Point Mutations in a Minibinder Directed at an MqsR Family Toxin

The target was an MqsR family toxin from a type II toxin-antitoxin system of Megamonas hypermegale, possibly a single domain of the protein. Its sequence was: MSSIDDIEEFLCKVRVLIANNKFRFLKKRKKNMISLALLGLTPEDIPEIIAELRYENYSSGPEDDRDREDKNCIWVFGYQYEEYEIYIKLKITTEELLNISFHIAEYPMKYPHKN

The site centred on a helical stretch bearing the nonpolar residues M33, I34, L36, A37, L38 and L39. Around it lay a strand and a lysine-rich segment (F23 to K30), a loop leading into acidic residues (G40 to D45), and a patch running from Y81 to Y84.

The 94-residue minibinder began as: QDARFKRLKRKFKKRIERYIRYRRNGGSASGAEYEREFRRRKAANSDLSPNMDVDDAEEILEEVLKATNLEELLPVQLKYLRLQYKGFDEDDSQ

Backbone model:
């Protein structure tokens, strides 16, 4: 579990990468695509939502990326959009912000720093 | 789910109509100006750049208008995403 300071530092990097057009969305994941359709959102909406994340949206991380054997790089956030809760999984690679997951949460999410 | 269907249909219809209007009316300039803007967006962030030609967009609009429930509407939204944004492909479900 990360401190508020660590989360804020991460989110600062996230916003810088978005502002510099260093953002990629993993659009080949079926769950991401289906959720965009259900939410009535498009890929252009995603970086706007991610830039709005605050420490209260933090759910978990950093954790290991088992698919890439990268350590302590996976961060998970939740975001309320209309009547939906969106599960957002992010990774900062060498030069980019990668949005791995952007889909409707299957179960209620936990928010360690939300009052 | 009738309220959710109506909301999604309204949002999707509005979005596709706006896109068609932009393509048909070309802003203030010729299709060349629209094509230059599209190429500039693609160069800066190709994964997020709209790409659908207007004839496909009009077909999508007709399919949206025909849909009467979520089960009929969602496949049309998925088709829209695949046509509008490069790389949205169900083929990756291996």
């Amino acid at each position: 579990m990360s401190s508020i300071d660590d989360i804020e530092e991460f989110l600062c990097k996230v916003r810088v990468l978005i502002a510099n057009n260093k953002f990629r969305f993993l659009k080949k994941r079926k769950k991401n695509m289906i959720s965009l359709a259900l939410l009535g959102l498009t890929p252009e909406d995603i970086p706007e939502i991610i830039a709005e994340l605050r420490y209260e949206n933090y759910s978990s991380g950093p954790e290991d990326d088992r698919d890439r054997e990268d350590k302590n790089c996976i961060w998970v956030f939740g975001y309320q959009y209309e009547e939906y809760e969106i599960y957002i999984k992010l990774k900062i690679t060498t030069e980019e912000l990668l949005n791995i997951s952007f889909h409707i949460a299957e179960y209620p999410m936990k928010y360690p720093h939300k009052n | 789910q009738d309220a959710r269907f109506k909301r999604l249909k309204r949002k999707f219809k509005k979005r596709i109509e706006r896109y068609i209007r932009y393509r048909r009316n070309g802003g203030s300039a010729s299709g060349a100006e629209y094509e230059r803007e599209f190429r500039r967006r693609k160069a800066a962030n190709s994964d997020l750049s709209p790409n659908m030609d207007v004839d496909d967009a009009e077909e999508i609009l007709e399919e949206v208008l025909k849909a009467t429930n979520l089960e009929e509407l969602l496949p049309v939204q998925l088709k829209y995403l695949r046509l509008q944004y490069k790389g949205f492909d169900e083929d990756d479900s291996q």

All structures and outcomes here were computed, and no affinity measurement supports them. Each mutant was compared with the parent, the best design at that point. Mutations always refer to the binder.

The first mutant, F88A, truncated a loop phenylalanine that lay against the target's F25, K27, M33, L36 and P43. The modelled interface was essentially unchanged, and the parent was kept. Alanine reached only M33, but binder residues N45 and D89 gained hydrogen bonds to the target backbone, which may have made up for the missing ring.

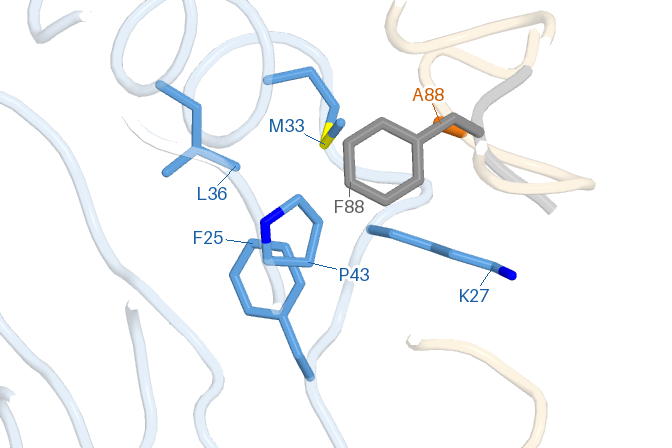
F88A, with the old side chain in gray, the new one in orange and target residues F25, K27, M33, L36 and P43 in blue. The close-ups each come from a single predicted structure, whose polar contacts are dashed; the text goes by what most predictions agree on, which may be fewer bonds.

D92E lengthened an acidic residue near the binder's C-terminus that rested on target K28. By the score it was level with the parent, and it was not retained. The glutamate leaned on target K30 instead, apparently an even exchange of one lysine for another.

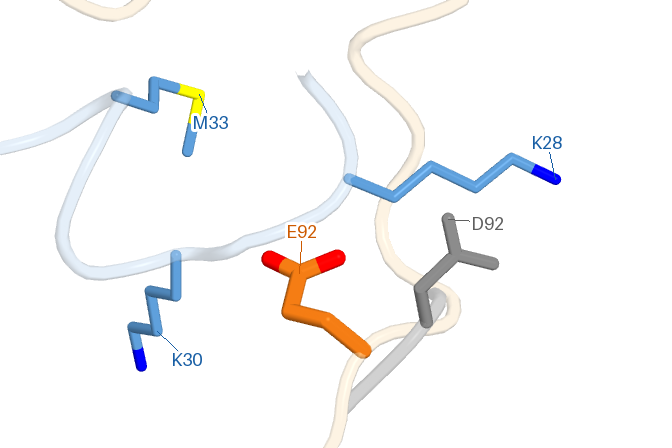
D92E beside target K28, K30 and M33.

In helix 1, R15S replaced an arginine that hydrogen bonded to the backbone of target G40 and lay against T42. The modelled interaction became weaker. Serine made no lasting contact, and binder L48 and P50 also lost their packing on the target. The position probably needed a side chain long enough to span the gap.

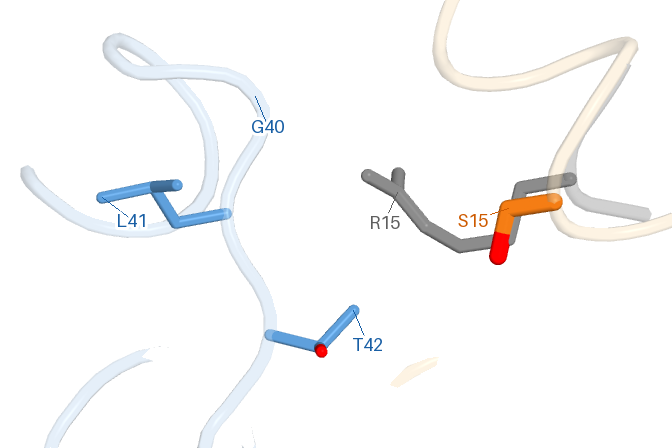
R15S near target G40, L41 and T42.

R15K exchanged the same arginine, with its contacts to G40 and T42, for lysine. The modelled interface improved, and this mutant became the parent. Lysine packed against and hydrogen bonded to target T42 and formed a salt bridge with D45. It seemed to keep the reach that serine lacked while placing its charge by a carboxylate that arginine had not engaged.

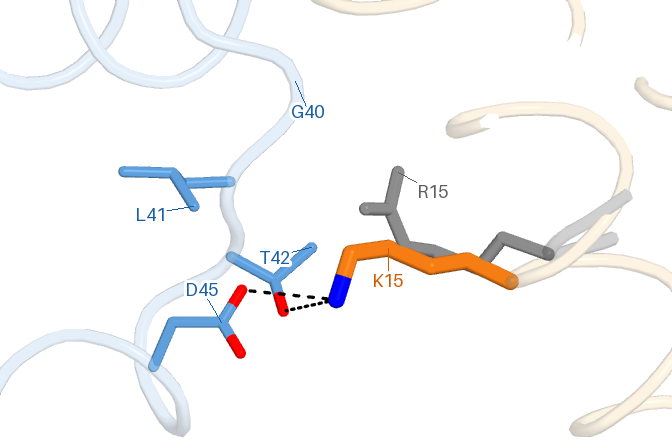
R15K with target G40, L41, T42 and D45.

L78E put a carboxylate in place of a helix 4 leucine that sat on the target's M33, I34 and A37. The mutant was inferior by the score. Glutamate only grazed these residues, most likely because a charged group is costly to strip of water and finds no partner on a nonpolar surface.

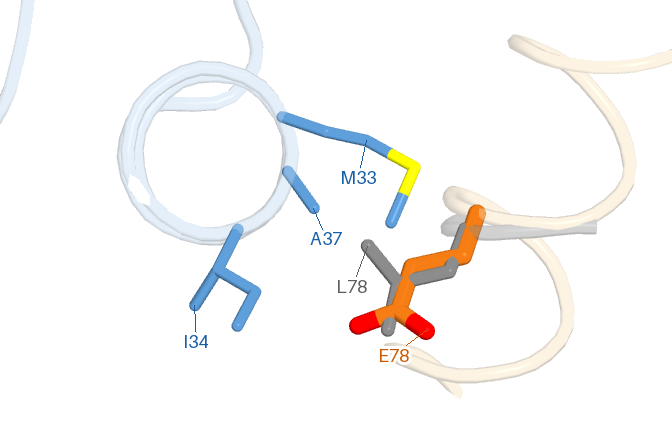
L78E facing target M33, I34 and A37.

F88A was then tested in the parent carrying K15, where the phenylalanine touched target F25, K27, M33 and L36. The modelled interaction was about as strong as before, and the parent stood. Alanine had no steady contact at all, binder L81 picked up target L36, and K15 lost its hydrogen bond to T42. Despite its broad footprint, the ring appeared dispensable.

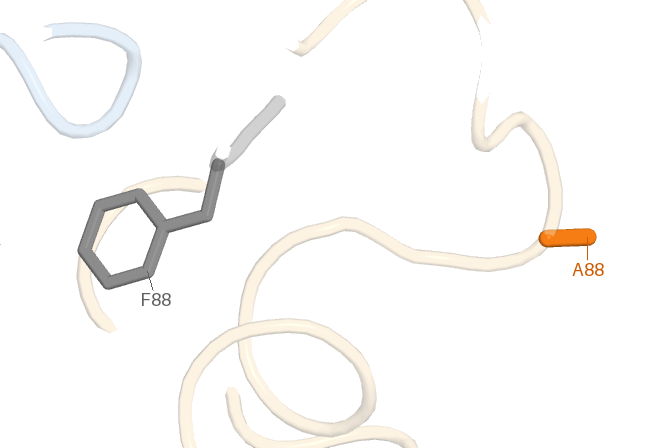
F88A, with the old binder laid onto the new pose and no target residue near enough to be drawn.

R41Y/D47G altered a helix 2 arginine that brushed target E44 and E48, together with a loop aspartate that formed a salt bridge with target K27. The pair made no appreciable difference to the modelled interface and was dropped. Tyrosine packed on E44, glycine scarcely reached K27, and binder S46 and L48 settled against target R24 and K27. New packing may have offset the loss of the salt bridge and of hydrogen bonds from binder K15 and N45, but the two mutations could not be separated.

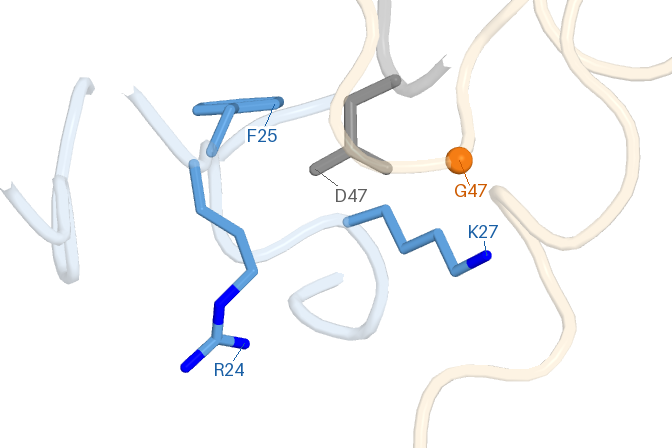
D47G near target R24, F25 and K27.

F88M returned to the phenylalanine lying on target F25, K27, M33 and L36. The modelled interaction grew stronger, making this the new parent. Methionine contacted K27, M33 and P43. A flexible nonpolar chain may have fitted this surface more easily than a rigid ring while filling space that alanine left empty, although the contacts alone did not explain the gain.

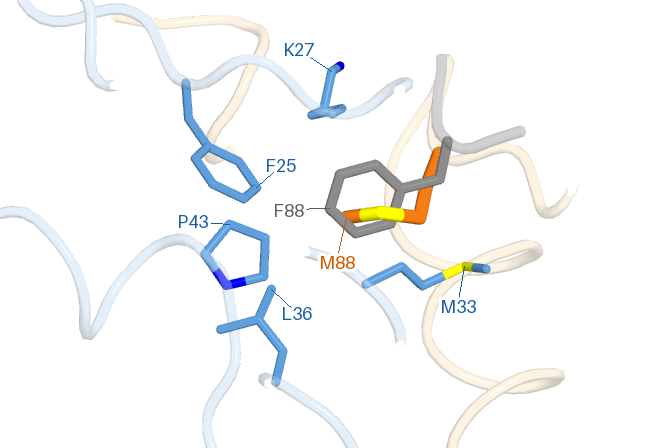
F88M among target F25, K27, M33, L36 and P43.

L78E was next made in the parent carrying M88, whose leucine still covered target M33, I34 and A37. The modelled interface deteriorated sharply. Glutamate made only glancing contact with I34 and A37, and binder D47 lost a hydrogen bond to the backbone of target F25. Losses in two backgrounds supported the inference that this patch required a nonpolar partner.

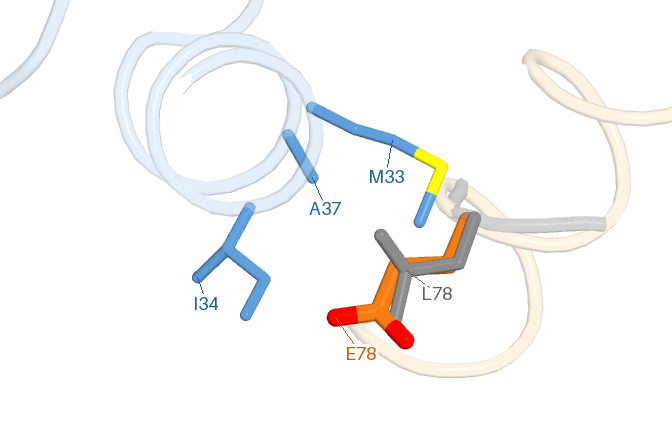
L78E opposite target M33, I34 and A37.

F12Y/A43N changed residues in helices 1 and 2, neither of which had a steady contact with the target. This mutant was superior by the score and replaced the parent. The tyrosine hydrogen bonded to the backbone of target A37 and packed on G40, while the asparagine stayed out of the interface. The added hydroxyl, able to donate to a backbone carbonyl, offered a plausible explanation, but neither mutation was tested alone.

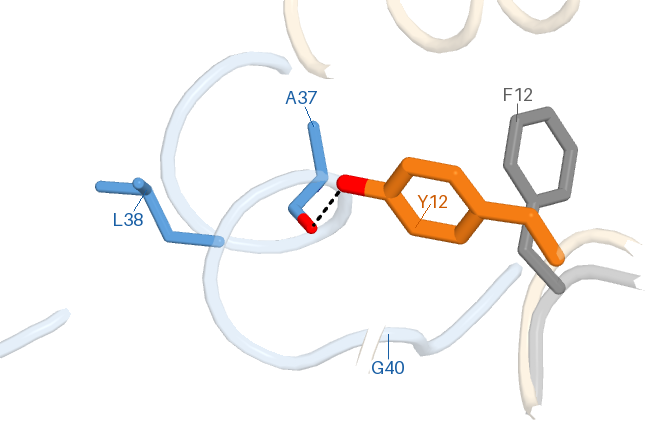
F12Y next to target A37, L38 and G40.

D89P replaced a loop aspartate that shared a backbone-to-backbone hydrogen bond with target K27 and touched K30 and M33. The modelled interaction held steady, so the parent remained. Proline, which has no amide hydrogen to donate, lost the bond but packed against K28, K30 and M33. Close packing evidently could stand in for both the bond and the negative charge.

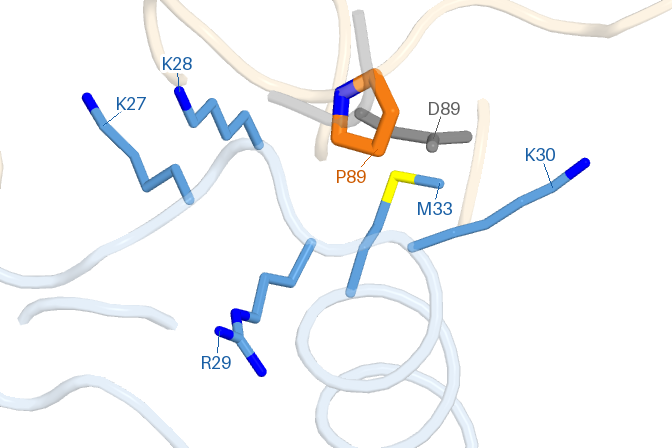
D89P alongside target K27, K28, R29, K30 and M33.

Q77G/M88F removed a helix 4 glutamine resting on target A37 and restored phenylalanine in place of the methionine touching K27 and M33. The score placed it on a par with the parent, and it was not carried forward. Glycine hardly met A37, whereas the ring spread over F25, K27, M33, L36 and P43. Binder L81 and Y85 gained packing, and D89 lost its backbone bond. With both mutations present, neither effect could be isolated, but the result cautioned against treating M88 as essential.

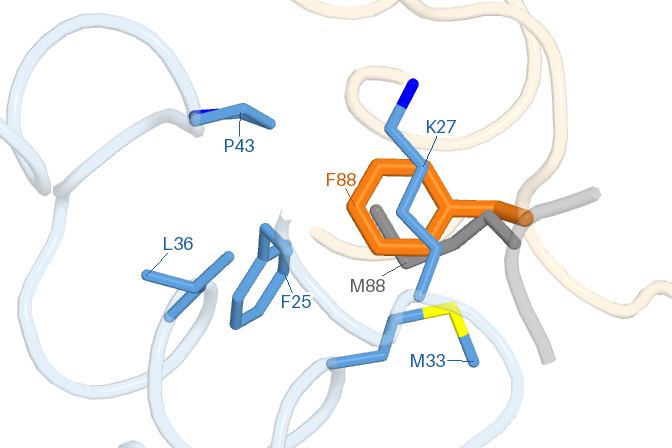
M88F against target F25, K27, M33, L36 and P43.

D89R reversed the charge of the aspartate that bonded to the backbone of target K27 and lay on K30 and M33. Here the modelled interaction weakened. Arginine made only marginal contact with K27 and M33, and binder Y12 lost its hydrogen bond to target A37. Since neutral proline had been tolerated, the likelier cause was repulsion from the target's lysines rather than removal of the acid.

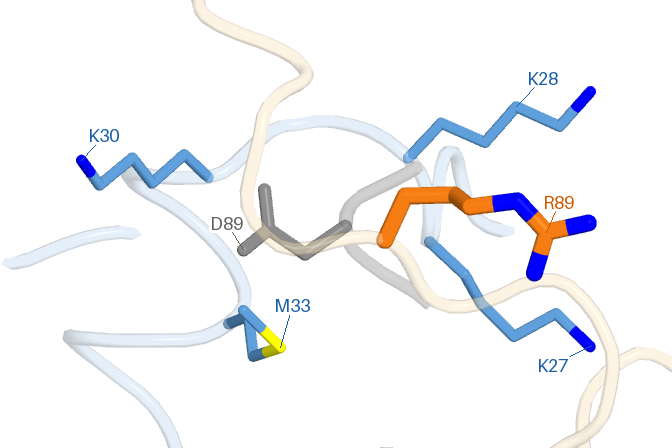
D89R near target K27, K28, K30 and M33.

L81F enlarged a helix 4 leucine that packed on target M33 and A37. The mutant was far inferior by the score. Phenylalanine kept those contacts and added L36 and T42, yet binder L78 came off A37, and K15 lost both its packing on L41 and its hydrogen bond to T42. The ring probably acted as a wedge, gaining contacts at its neighbours' expense.

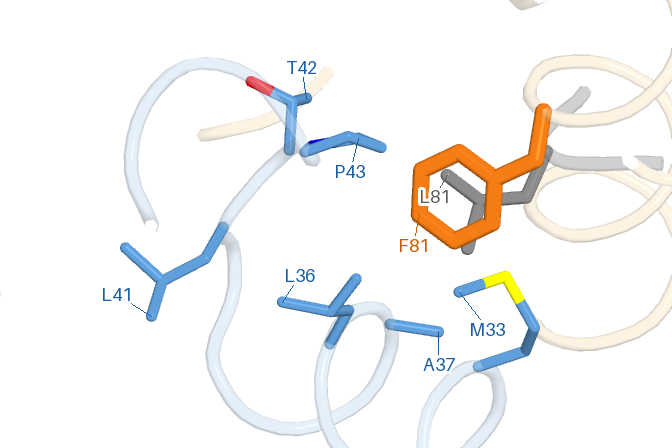
L81F amid target M33, L36, A37, L41, T42 and P43.

L74I substituted an isomer for the helix 4 leucine lying against target A37 and L38. The modelled interface neither improved nor deteriorated, and leucine was kept. Isoleucine touched the same residues, suggesting that nonpolar side chains of this size served equally well however they branched.

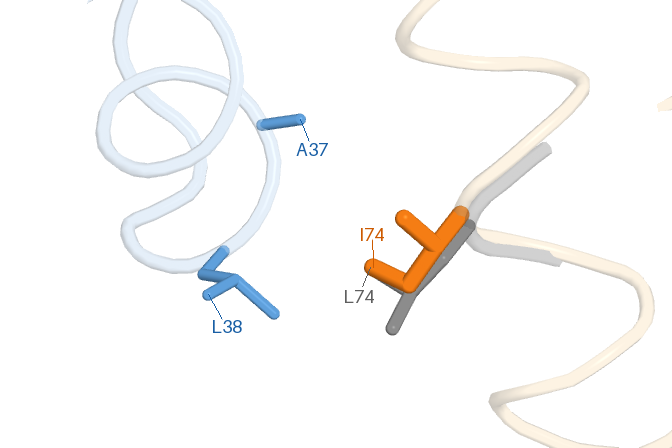
L74I with target A37 and L38.

R4S shortened an arginine at the start of helix 1 that hydrogen bonded to target Y84. No real change followed in the modelled interaction, and the parent was retained. Serine had no persistent contact, so this peripheral bond, probably exposed to competing water, seemed to contribute little.

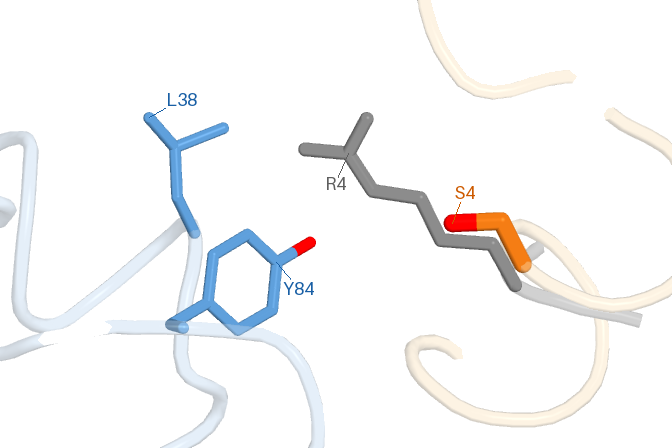
R4S near target L38 and Y84.

The best design overall carried F12Y/R15K/A43N/F88M. It was far superior to the starting design by the score, and its interface was predicted with confidence. Its sequence was: QDARFKRLKRKYKKKIERYIRYRRNGGSASGAEYEREFRRRKNANSDLSPNMDVDDAEEILEEVLKATNLEELLPVQLKYLRLQYKGMDEDDSQ

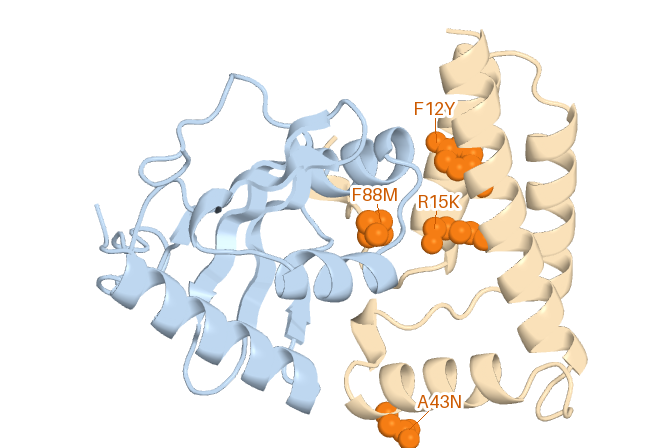
The final complex, with the target in pale blue, the binder in pale orange and the side chains that differ from the start as orange spheres.

Taken together, the predictions favoured an aliphatic face on binder helix 4 covering the target's M33, I34, A37 and L38. Leucine suited positions 78 and 81, and either leucine or isoleucine suited 74. On helix 1 they favoured a lysine at 15 that reached target T42 and D45, and a tyrosine at 12 that bonded to the backbone of A37, although the latter arrived together with A43N. Binder R7 and K11 formed salt bridges with the target's acidic patch at E82 and E83, and Y85 lay across T42 to E44, but none of these was mutated.

Along the target's lysine-rich segment, the predictions favoured methionine at binder position 88, with some dependence on background, and accepted aspartate or proline at 89. Positions 4 and 92 tolerated the substitutions tried. The features to avoid in the models were a negative charge at 78, an aromatic ring at 81, a short side chain at 15 and a positive charge at 89.